The starting design is a 94-residue minibinder against the Escherichia coli peptidyl-lysine N-acetyltransferase YjaB.

Target: MVISIRRSRHEEGEELVAIWCRSVDATHDFLSAEYRTELEDLVRSFLPEAPLWVAVNERDQPVGFMLLSGQHMDALFIDPDVRGCGVGRVLVEHALSMAPELTTNVNEQNEQAVGFYKKVGFKVTGRSEVDDLGKPYPLLNLAYVGA

Starting design: MEELIRRIERKLDALGITDPTDRAVVLAAVRLAAKEGASEEIIEAAIDDVLEELFQNEMPLPSHLYLPGFGKHLARMYVIMQAVRERMREAERQ

The predicted pose of the binder on its target:
């Protein structure tokens, strides 16, 4: 698969929400049904407005996206159907080209994402017993240090 | 709705909120509030109540109002939405 990176388009919002839903449902099964529904409503409203970077296949179809704010990657979501195809690494490399002191956060319970970040060159720099939203989902703070 | 968006963008400019992601947070909350049936007057009043403090690093966000994902962005949207919903409930009692 050849992956290209571009800015998202406003009209891609529902397509990106679908990626978010599949990714979260595959990796965040610890969330309550009520909380998952609240998140989806906010995410559905946010993604069309957000200044996202999108990974696209040869047909210009989104297969992953990330949100970068300064040196912090706020979000990274990969379609689970293309896991292991290097989409996450390409998005992180794009972020590093703009933000060489890259940081991010990840739920400690999302073991696959934790493993991914460590493999590509992040280290754990801190931990919170609650997520940024105060819910009882511990959060690891990560900083890029090199593979 | 277009005129409301322009007024809100002017409020963001006046407060020096220029980061594209921060602006997207506020505009996404406005659109969600409208979809939930809030009047433009309710939306604007709710934003006026919270906007100045919303992006301050020292602002305490109640932990039970935070939502995961996208860092503080969804938490800020949630704060706006709760302010809108409270005003909608008050309007229904009148």
């Amino acid at each position: 698969m050849v992956i290209s990176i571009r800015r998202s388009r406003h009209e891609e919002g529902e397509e990106l929400v679908a990626i978010w839903c599949r990714s979260v449902d595959a990796t965040h099964d610890f969330l309550s049904a009520e909380y998952r529904t609240e998140l989806e409503d906010l995410v559905r409203s946010f993604l069309p407005e957000a200044p996202l970077w999108v990974a696209v296949n040869e047909r210009d179809q989104p297969v992953g996206f990330m949100l970068l704010s300064g040196q912090h990657m706020d979000a990274l979501f990969i379609d689970p159907d293309v896991r292991g195809c290097g989409v996450g690494r390409v998005l992180v490399e794009h972020a590093l080209s703009m933000a060489p002191e890259l940081t991010t956060n990840v739920n400690e319970q999302n073991e696959q994402a934790v493993g991914f970040y460590k493999k590509v060159g992040f280290k754990v720099t801190g931990r919170s017993e609650v997520d940024d939203l105060g819910k009882p989902y511990p959060l690891l703070n990560l900083a890029y240090v090199g593979a | 709705m277009e005129e409301l968006i322009r007024r809100i963008e002017r409020k963001l400019d006046a407060l020096g909120i220029t980061d594209p992601t921060d602006r997207a947070v506020v505009l996404a909350a406005v659109r969600l509030a409208a979809k939930e049936g809030a009047s433009e007057e309710i939306i604007e009043a709710a934003i006026d109540d919270v906007l100045e403090e919303l992006f301050q690093n020292e602002m305490p966000l109640p932990s039970h109002l935070y939502l995961p994902g996208f860092g503080k962005h969804l938490a800020r949207m949630y704060v706006i939405m709760q302010a809108v919903r409270e005003r909608m409930r008050e309007a229904e009692r009148q």

No binder here has been made or tested; all structures and binding effects are predictions.

Binder Phe70 reaches from a loop into a hydrophobic pocket of target Trp20, Val43, Phe46, Leu47, Phe65, Ala75 and Phe77. The binder's helix 2 lies along target Ser45, Phe46, Glu49 and Pro51, helix 4 touches target Leu39, Asp132 and Leu133, and helix 5 covers target Leu42 and Phe46. This design is the current lead.

## Design 1: K72H, M77L

The K72H, M77L pair is predicted to be affinity-neutral. In binder helix 5, neither lysine nor histidine at 72 steadily touches the target. Leu77 keeps methionine's contact with target Leu42 but loses Phe46.

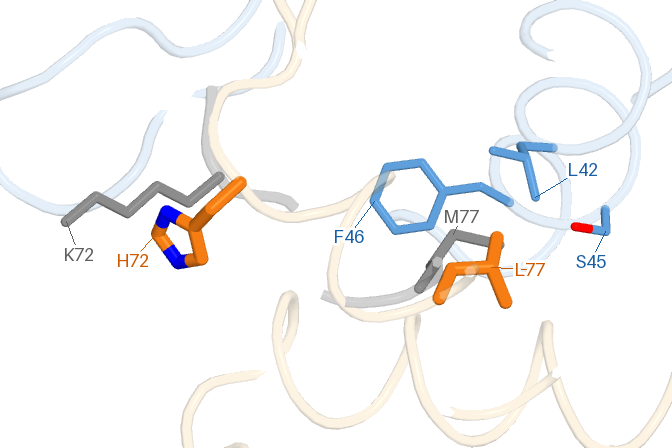
K72H and M77L near target Leu42, Ser45 and Phe46, with old side chains gray, new ones orange and target residues blue. Each close-up shows one of several predicted models, with close polar atoms joined by dashes; some don't hold up in repeat predictions, and the text doesn't count them.

## Design 2: H73D, M77Q

Against the current lead, H73D with M77Q confers no clear change in modelled binding. Binder Asp73 replaces histidine's hydrogen bond to target Asp74 with a like-charge approach. Binder Gln77 leaves target Phe46 but hydrogen-bonds to Ser45 and the Leu42 backbone, so the effects may offset each other.

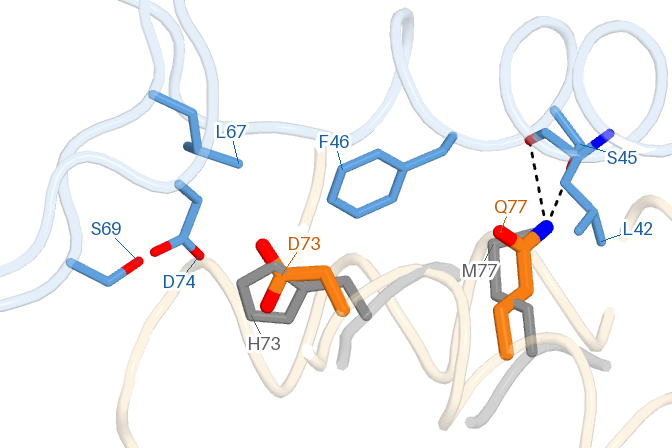
H73D and M77Q with target Leu42, Ser45, Phe46 and Asp74.

## Design 3: A75F, M77V

The A75F, M77V variant is expected to bind about as effectively as the current lead. In helix 5, binder Phe75 reaches target Leu133, where alanine has no steady contact. The shorter binder Val77 retains target Leu42 but loses Phe46.

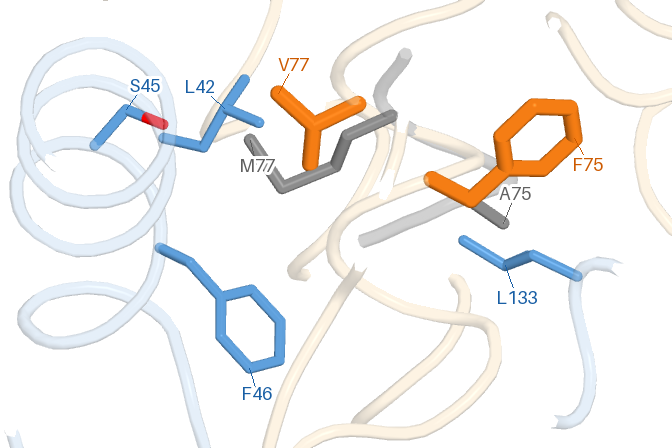
A75F and M77V with target Leu42, Phe46 and Leu133.

## Design 4: L67A

For L67A, the computed call is no difference. In binder helix 4, Leu67 touches target Leu39, whereas alanine sits against target Val106 and Asn107. New hydrogen bonds from nearby binder residues to target Asp131 and Asp132 may compensate for the smaller side chain.

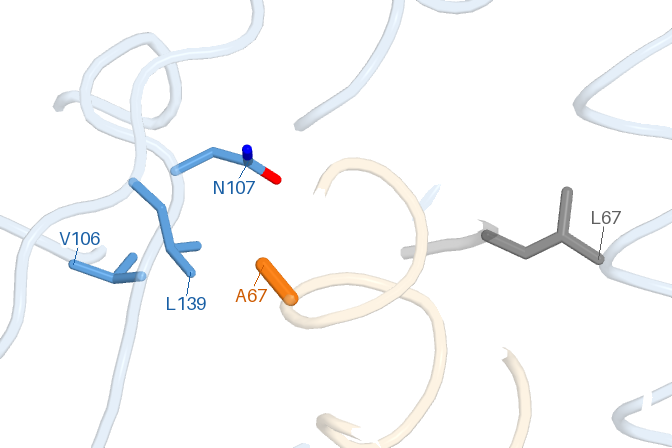
L67A with target Val106 and Asn107, the old binder overlaid on the new pose.

## Design 5: M77L

Alone, M77L is an affinity-neutral swap in the prediction. Binder residue 77 again keeps target Leu42 and gives up Phe46, suggesting that methionine's longer reach is dispensable.

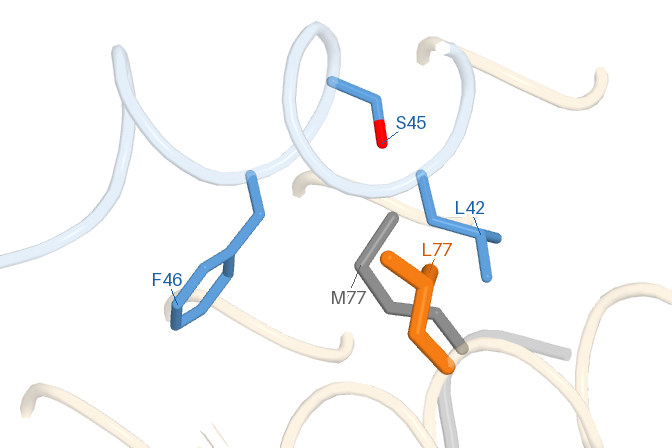
M77L with target Leu42, Ser45 and Phe46.

## Design 6: L67K

Judged against the current lead, L67K leaves predicted binding about the same. The pose shifts, and binder Lys67 trades leucine's contact with target Leu39 for hydrogen bonds to target Thr104, Tyr117 and the Asn105 backbone. These may only repay the cost of taking a charge out of water.

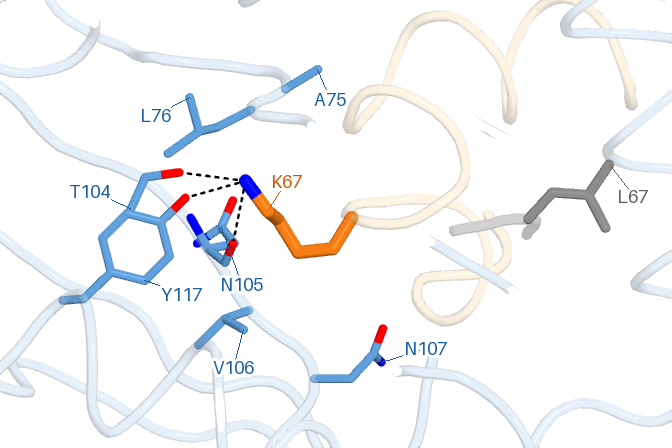
L67K with target Thr104, Asn105 and Tyr117, the old binder overlaid on the new pose.

## Design 7: Y66S

Y66S is modelled as an equally effective binder. In helix 4, binder Tyr66 rests against target Asp132 and Leu133. With serine the pose shifts, and the residue touches target Leu139 while its backbone hydrogen-bonds to Asp132. The ring appears replaceable.

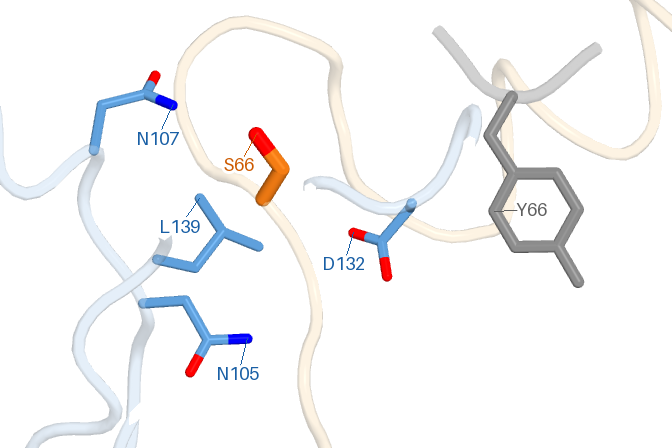
Y66S with target Asp132 and Leu139, the old binder overlaid on the new pose.

## Design 8: A24T

The predicted call on A24T is no difference. In helix 2, binder Thr24 keeps alanine's contact with target Glu49 and adds Phe46. However, the salt bridge from binder Arg31 to target Glu49 disappears, as does packing against target Pro51, perhaps cancelling any benefit.

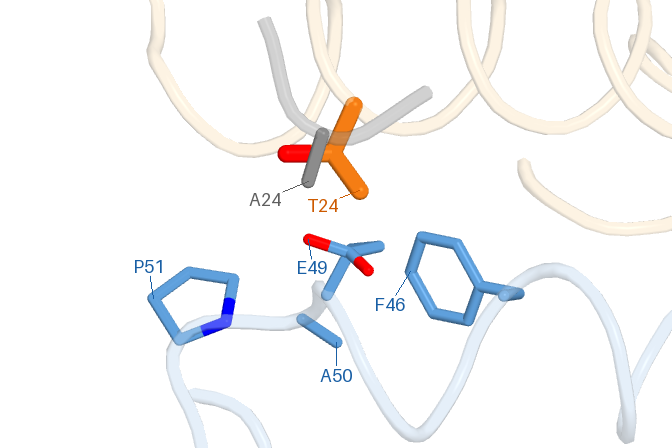
A24T with target Phe46, Glu49 and Pro51.

## Design 9: L67W

In the modelled complex, L67W is affinity-neutral. Binder Trp67 leaves target Leu39 for His28, Asn107 and Leu139, and its backbone hydrogen-bonds to target Tyr35. Very different side chains rank alike here, suggesting that helix 4 can rearrange around them.

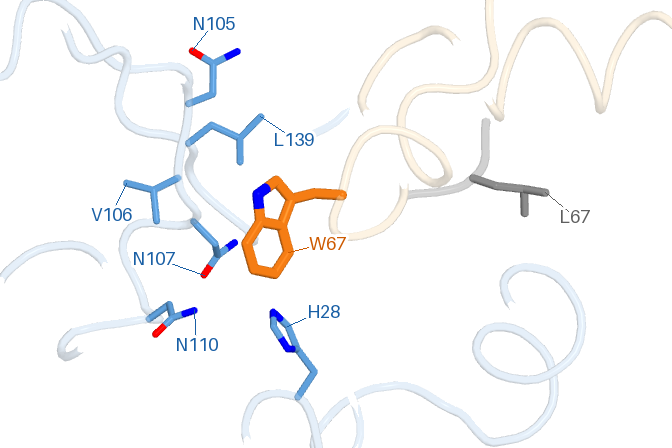
L67W with target His28, Asn107 and Leu139, the old binder overlaid on the new pose.

## Design 10: Y66W

Y66W confers no clear change in computed binding, so the starting design remains the current lead. Binder Trp66 meets target Leu139 instead of Asp132 and Leu133. Binder Pro60, Leu61 and Pro62 pick up those vacated partners, plausibly evening the trade.

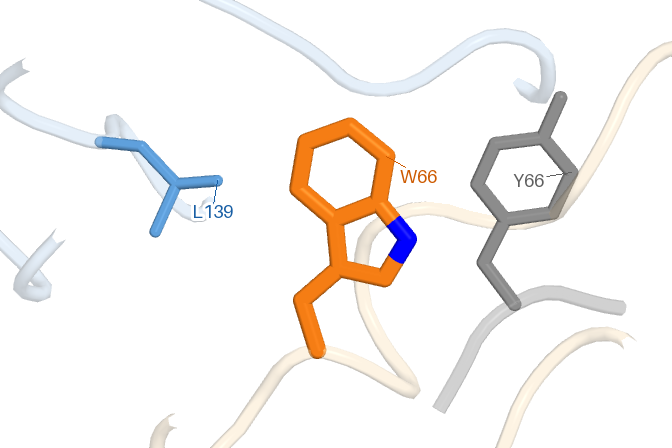
Y66W with target Leu139, the old binder overlaid on the new pose.

## Design 11: L27I

L27I is predicted to be a stronger binder and becomes the current lead. In helix 2, binder Leu27 has no steady target contact, while isoleucine leans against target Glu49. Branching nearer the backbone may fit better, but leucine also reaches Glu49 in several neutral designs, so that contact alone does not explain the gain.

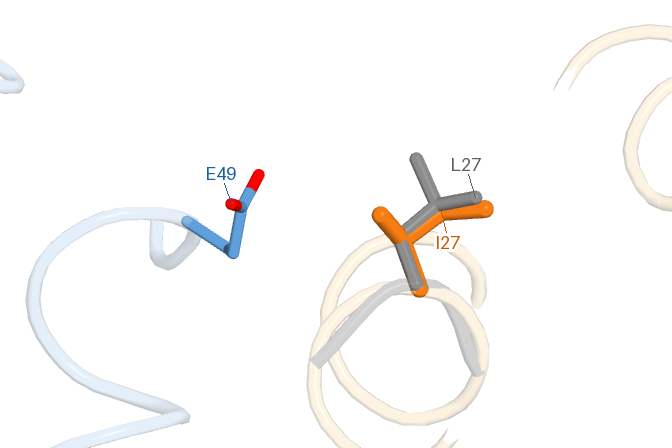
L27I with target Glu49.

## Design 12: G69Y

For G69Y, the computed call is slightly worse, and glycine stays. Binder Tyr69 preserves the loop's backbone hydrogen bond with target Ala75, adds packing against His28, Ala75 and Phe77, and hydrogen-bonds to His28. Binder Pro68 loses target His28 and binder Tyr66 loses target Leu139, so the ring may crowd its neighbours.

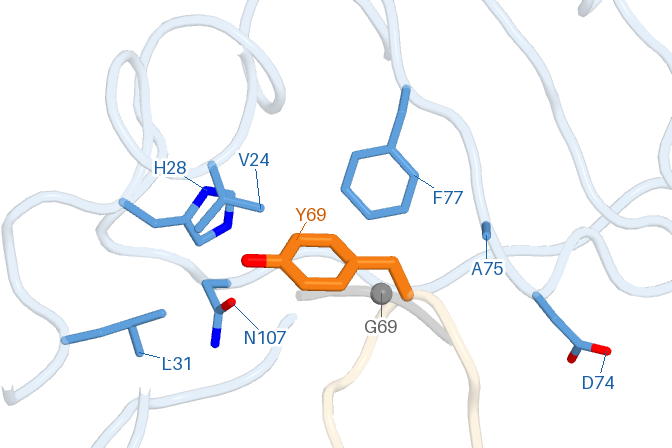
G69Y with target His28, Ala75 and Phe77.

## Design 13: L67S

L67S is predicted to reduce affinity and is not kept. In the current lead, binder Leu67 now nestles among target Phe30, Tyr35, Asn107 and Tyr137; serine touches only target Leu39. Since alanine is tolerated in the starting design, the penalty may reflect this newer, largely aromatic setting.

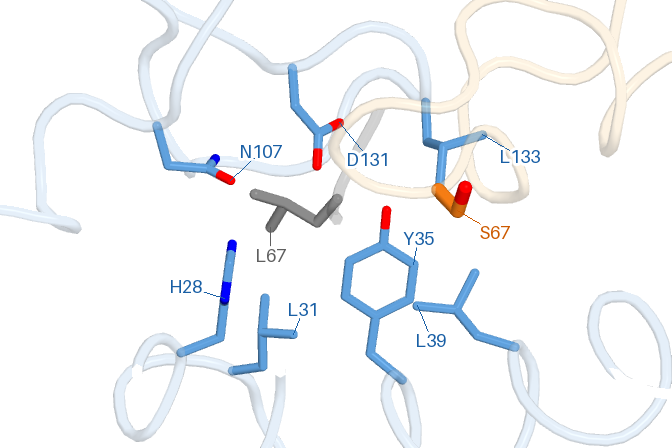
L67S with target Tyr35, Leu39 and Asn107.

## Design 14: P68F

Against the current lead, P68F confers improved predicted binding and is carried forward. In helix 4, binder Pro68 contacts target Trp20, Val24, His28, Leu39 and Phe77. Phenylalanine keeps Val24, His28 and Leu39, extends to target Leu31 and Tyr35, and hydrogen-bonds to Trp20 through its backbone. The larger ring probably fills this mostly nonpolar patch better.

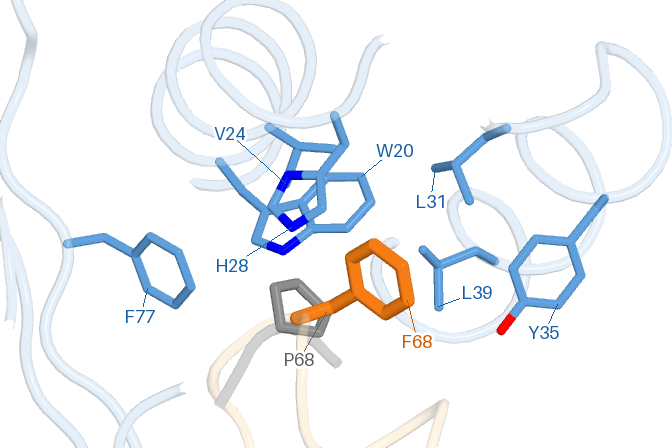
P68F with target Trp20, His28, Leu31, Tyr35 and Leu39.

## Design 15: I27V, S63R

The I27V, S63R variant is modelled as a slightly stronger binder and becomes the current lead. Binder Val27 settles against target Glu49, which isoleucine by now only grazes. In helix 4, binder Ser63 just brushes target Val130 and Asp131, whereas arginine contacts Asp131 and Tyr137 and forms a salt bridge with target Asp132. Either swap could contribute.

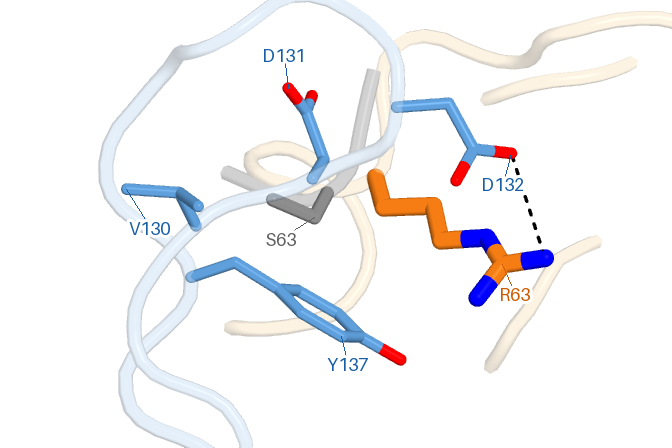
S63R with target Asp131, Asp132 and Tyr137.

## Design 16: R63S

The predicted call on R63S is no difference, so arginine stays. Binder Ser63 gives up the salt bridge to target Asp132 but touches Val130 and hydrogen-bonds to the Asp131 backbone. The charge seems unnecessary, which tentatively points to I27V for the preceding slight gain.

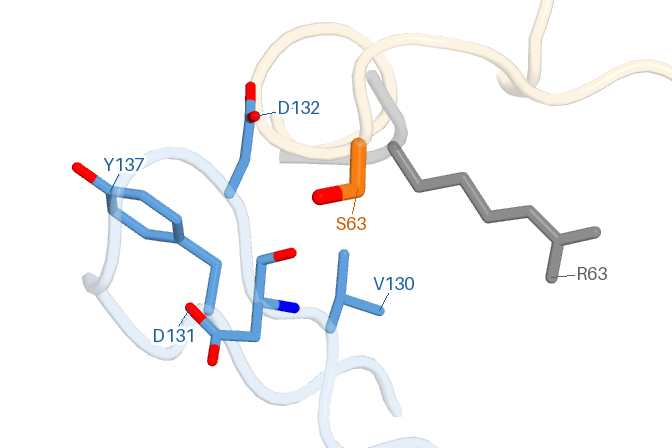
R63S with target Val130, Asp131 and Asp132.

## Design 17: V27K, H64W

Together, V27K and H64W are computed to be affinity-neutral, and neither is kept. Binder Lys27 only skims target Glu49, despite their opposite charges. Binder Trp64 loses histidine's hydrogen bond to target Tyr35 but spreads across target Leu31, Tyr35, Leu39, Asp132 and Leu133. A gain at one position could mask a loss at the other.

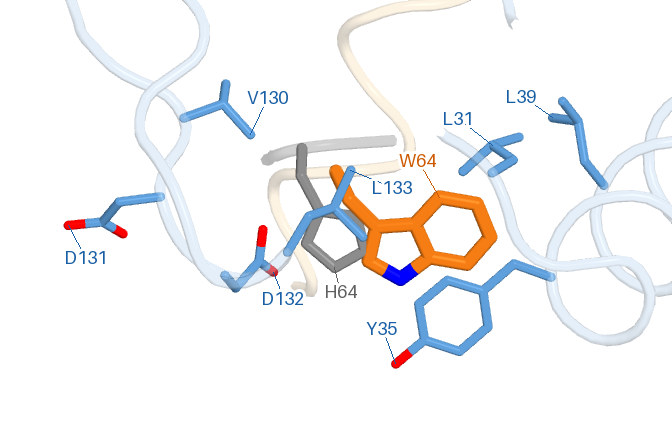
H64W with target Leu31, Tyr35, Leu39 and Leu133.

## What the predictions favor

Design 15 is the overall best, differing from the start by L27V, S63R and P68F. Its predicted binding is far better than the starting design's, and its interface is modelled with confidence.

Final design: MEELIRRIERKLDALGITDPTDRAVVVAAVRLAAKEGASEEIIEAAIDDVLEELFQNEMPLPRHLYLFGFGKHLARMYVIMQAVRERMREAERQ

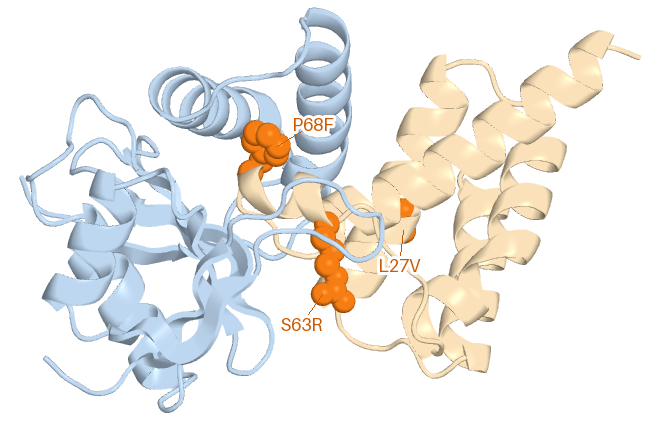
The final complex, with the target pale blue, the binder pale orange and the side chains changed by L27V, S63R and P68F as orange spheres.

The predictions favor a hydrophobic centre with aromatic anchors. Binder Phe70, never varied, occupies the pocket around target Trp20 and Phe46, while binder Phe68 lies against target His28, Phe30, Tyr35 and Leu39 in the final model. At binder position 27, beside target Glu49, they favor a beta-branched side chain, isoleucine or valine, over leucine.

Polar contacts surround this centre. Binder Arg31, Arg63 and Arg85 pair with target Glu49, Asp132 and Glu38, respectively, although serine does about as well at 63. Binder positions 66 and 77 tolerate varied side chains in the starting design.

The predictions disfavor serine at binder position 67 once leucine sits among the target's aromatic residues and, more mildly, tyrosine in place of binder Gly69. Added contacts alone often change nothing; bulk appears most useful where it fills a nonpolar patch, as at binder position 68.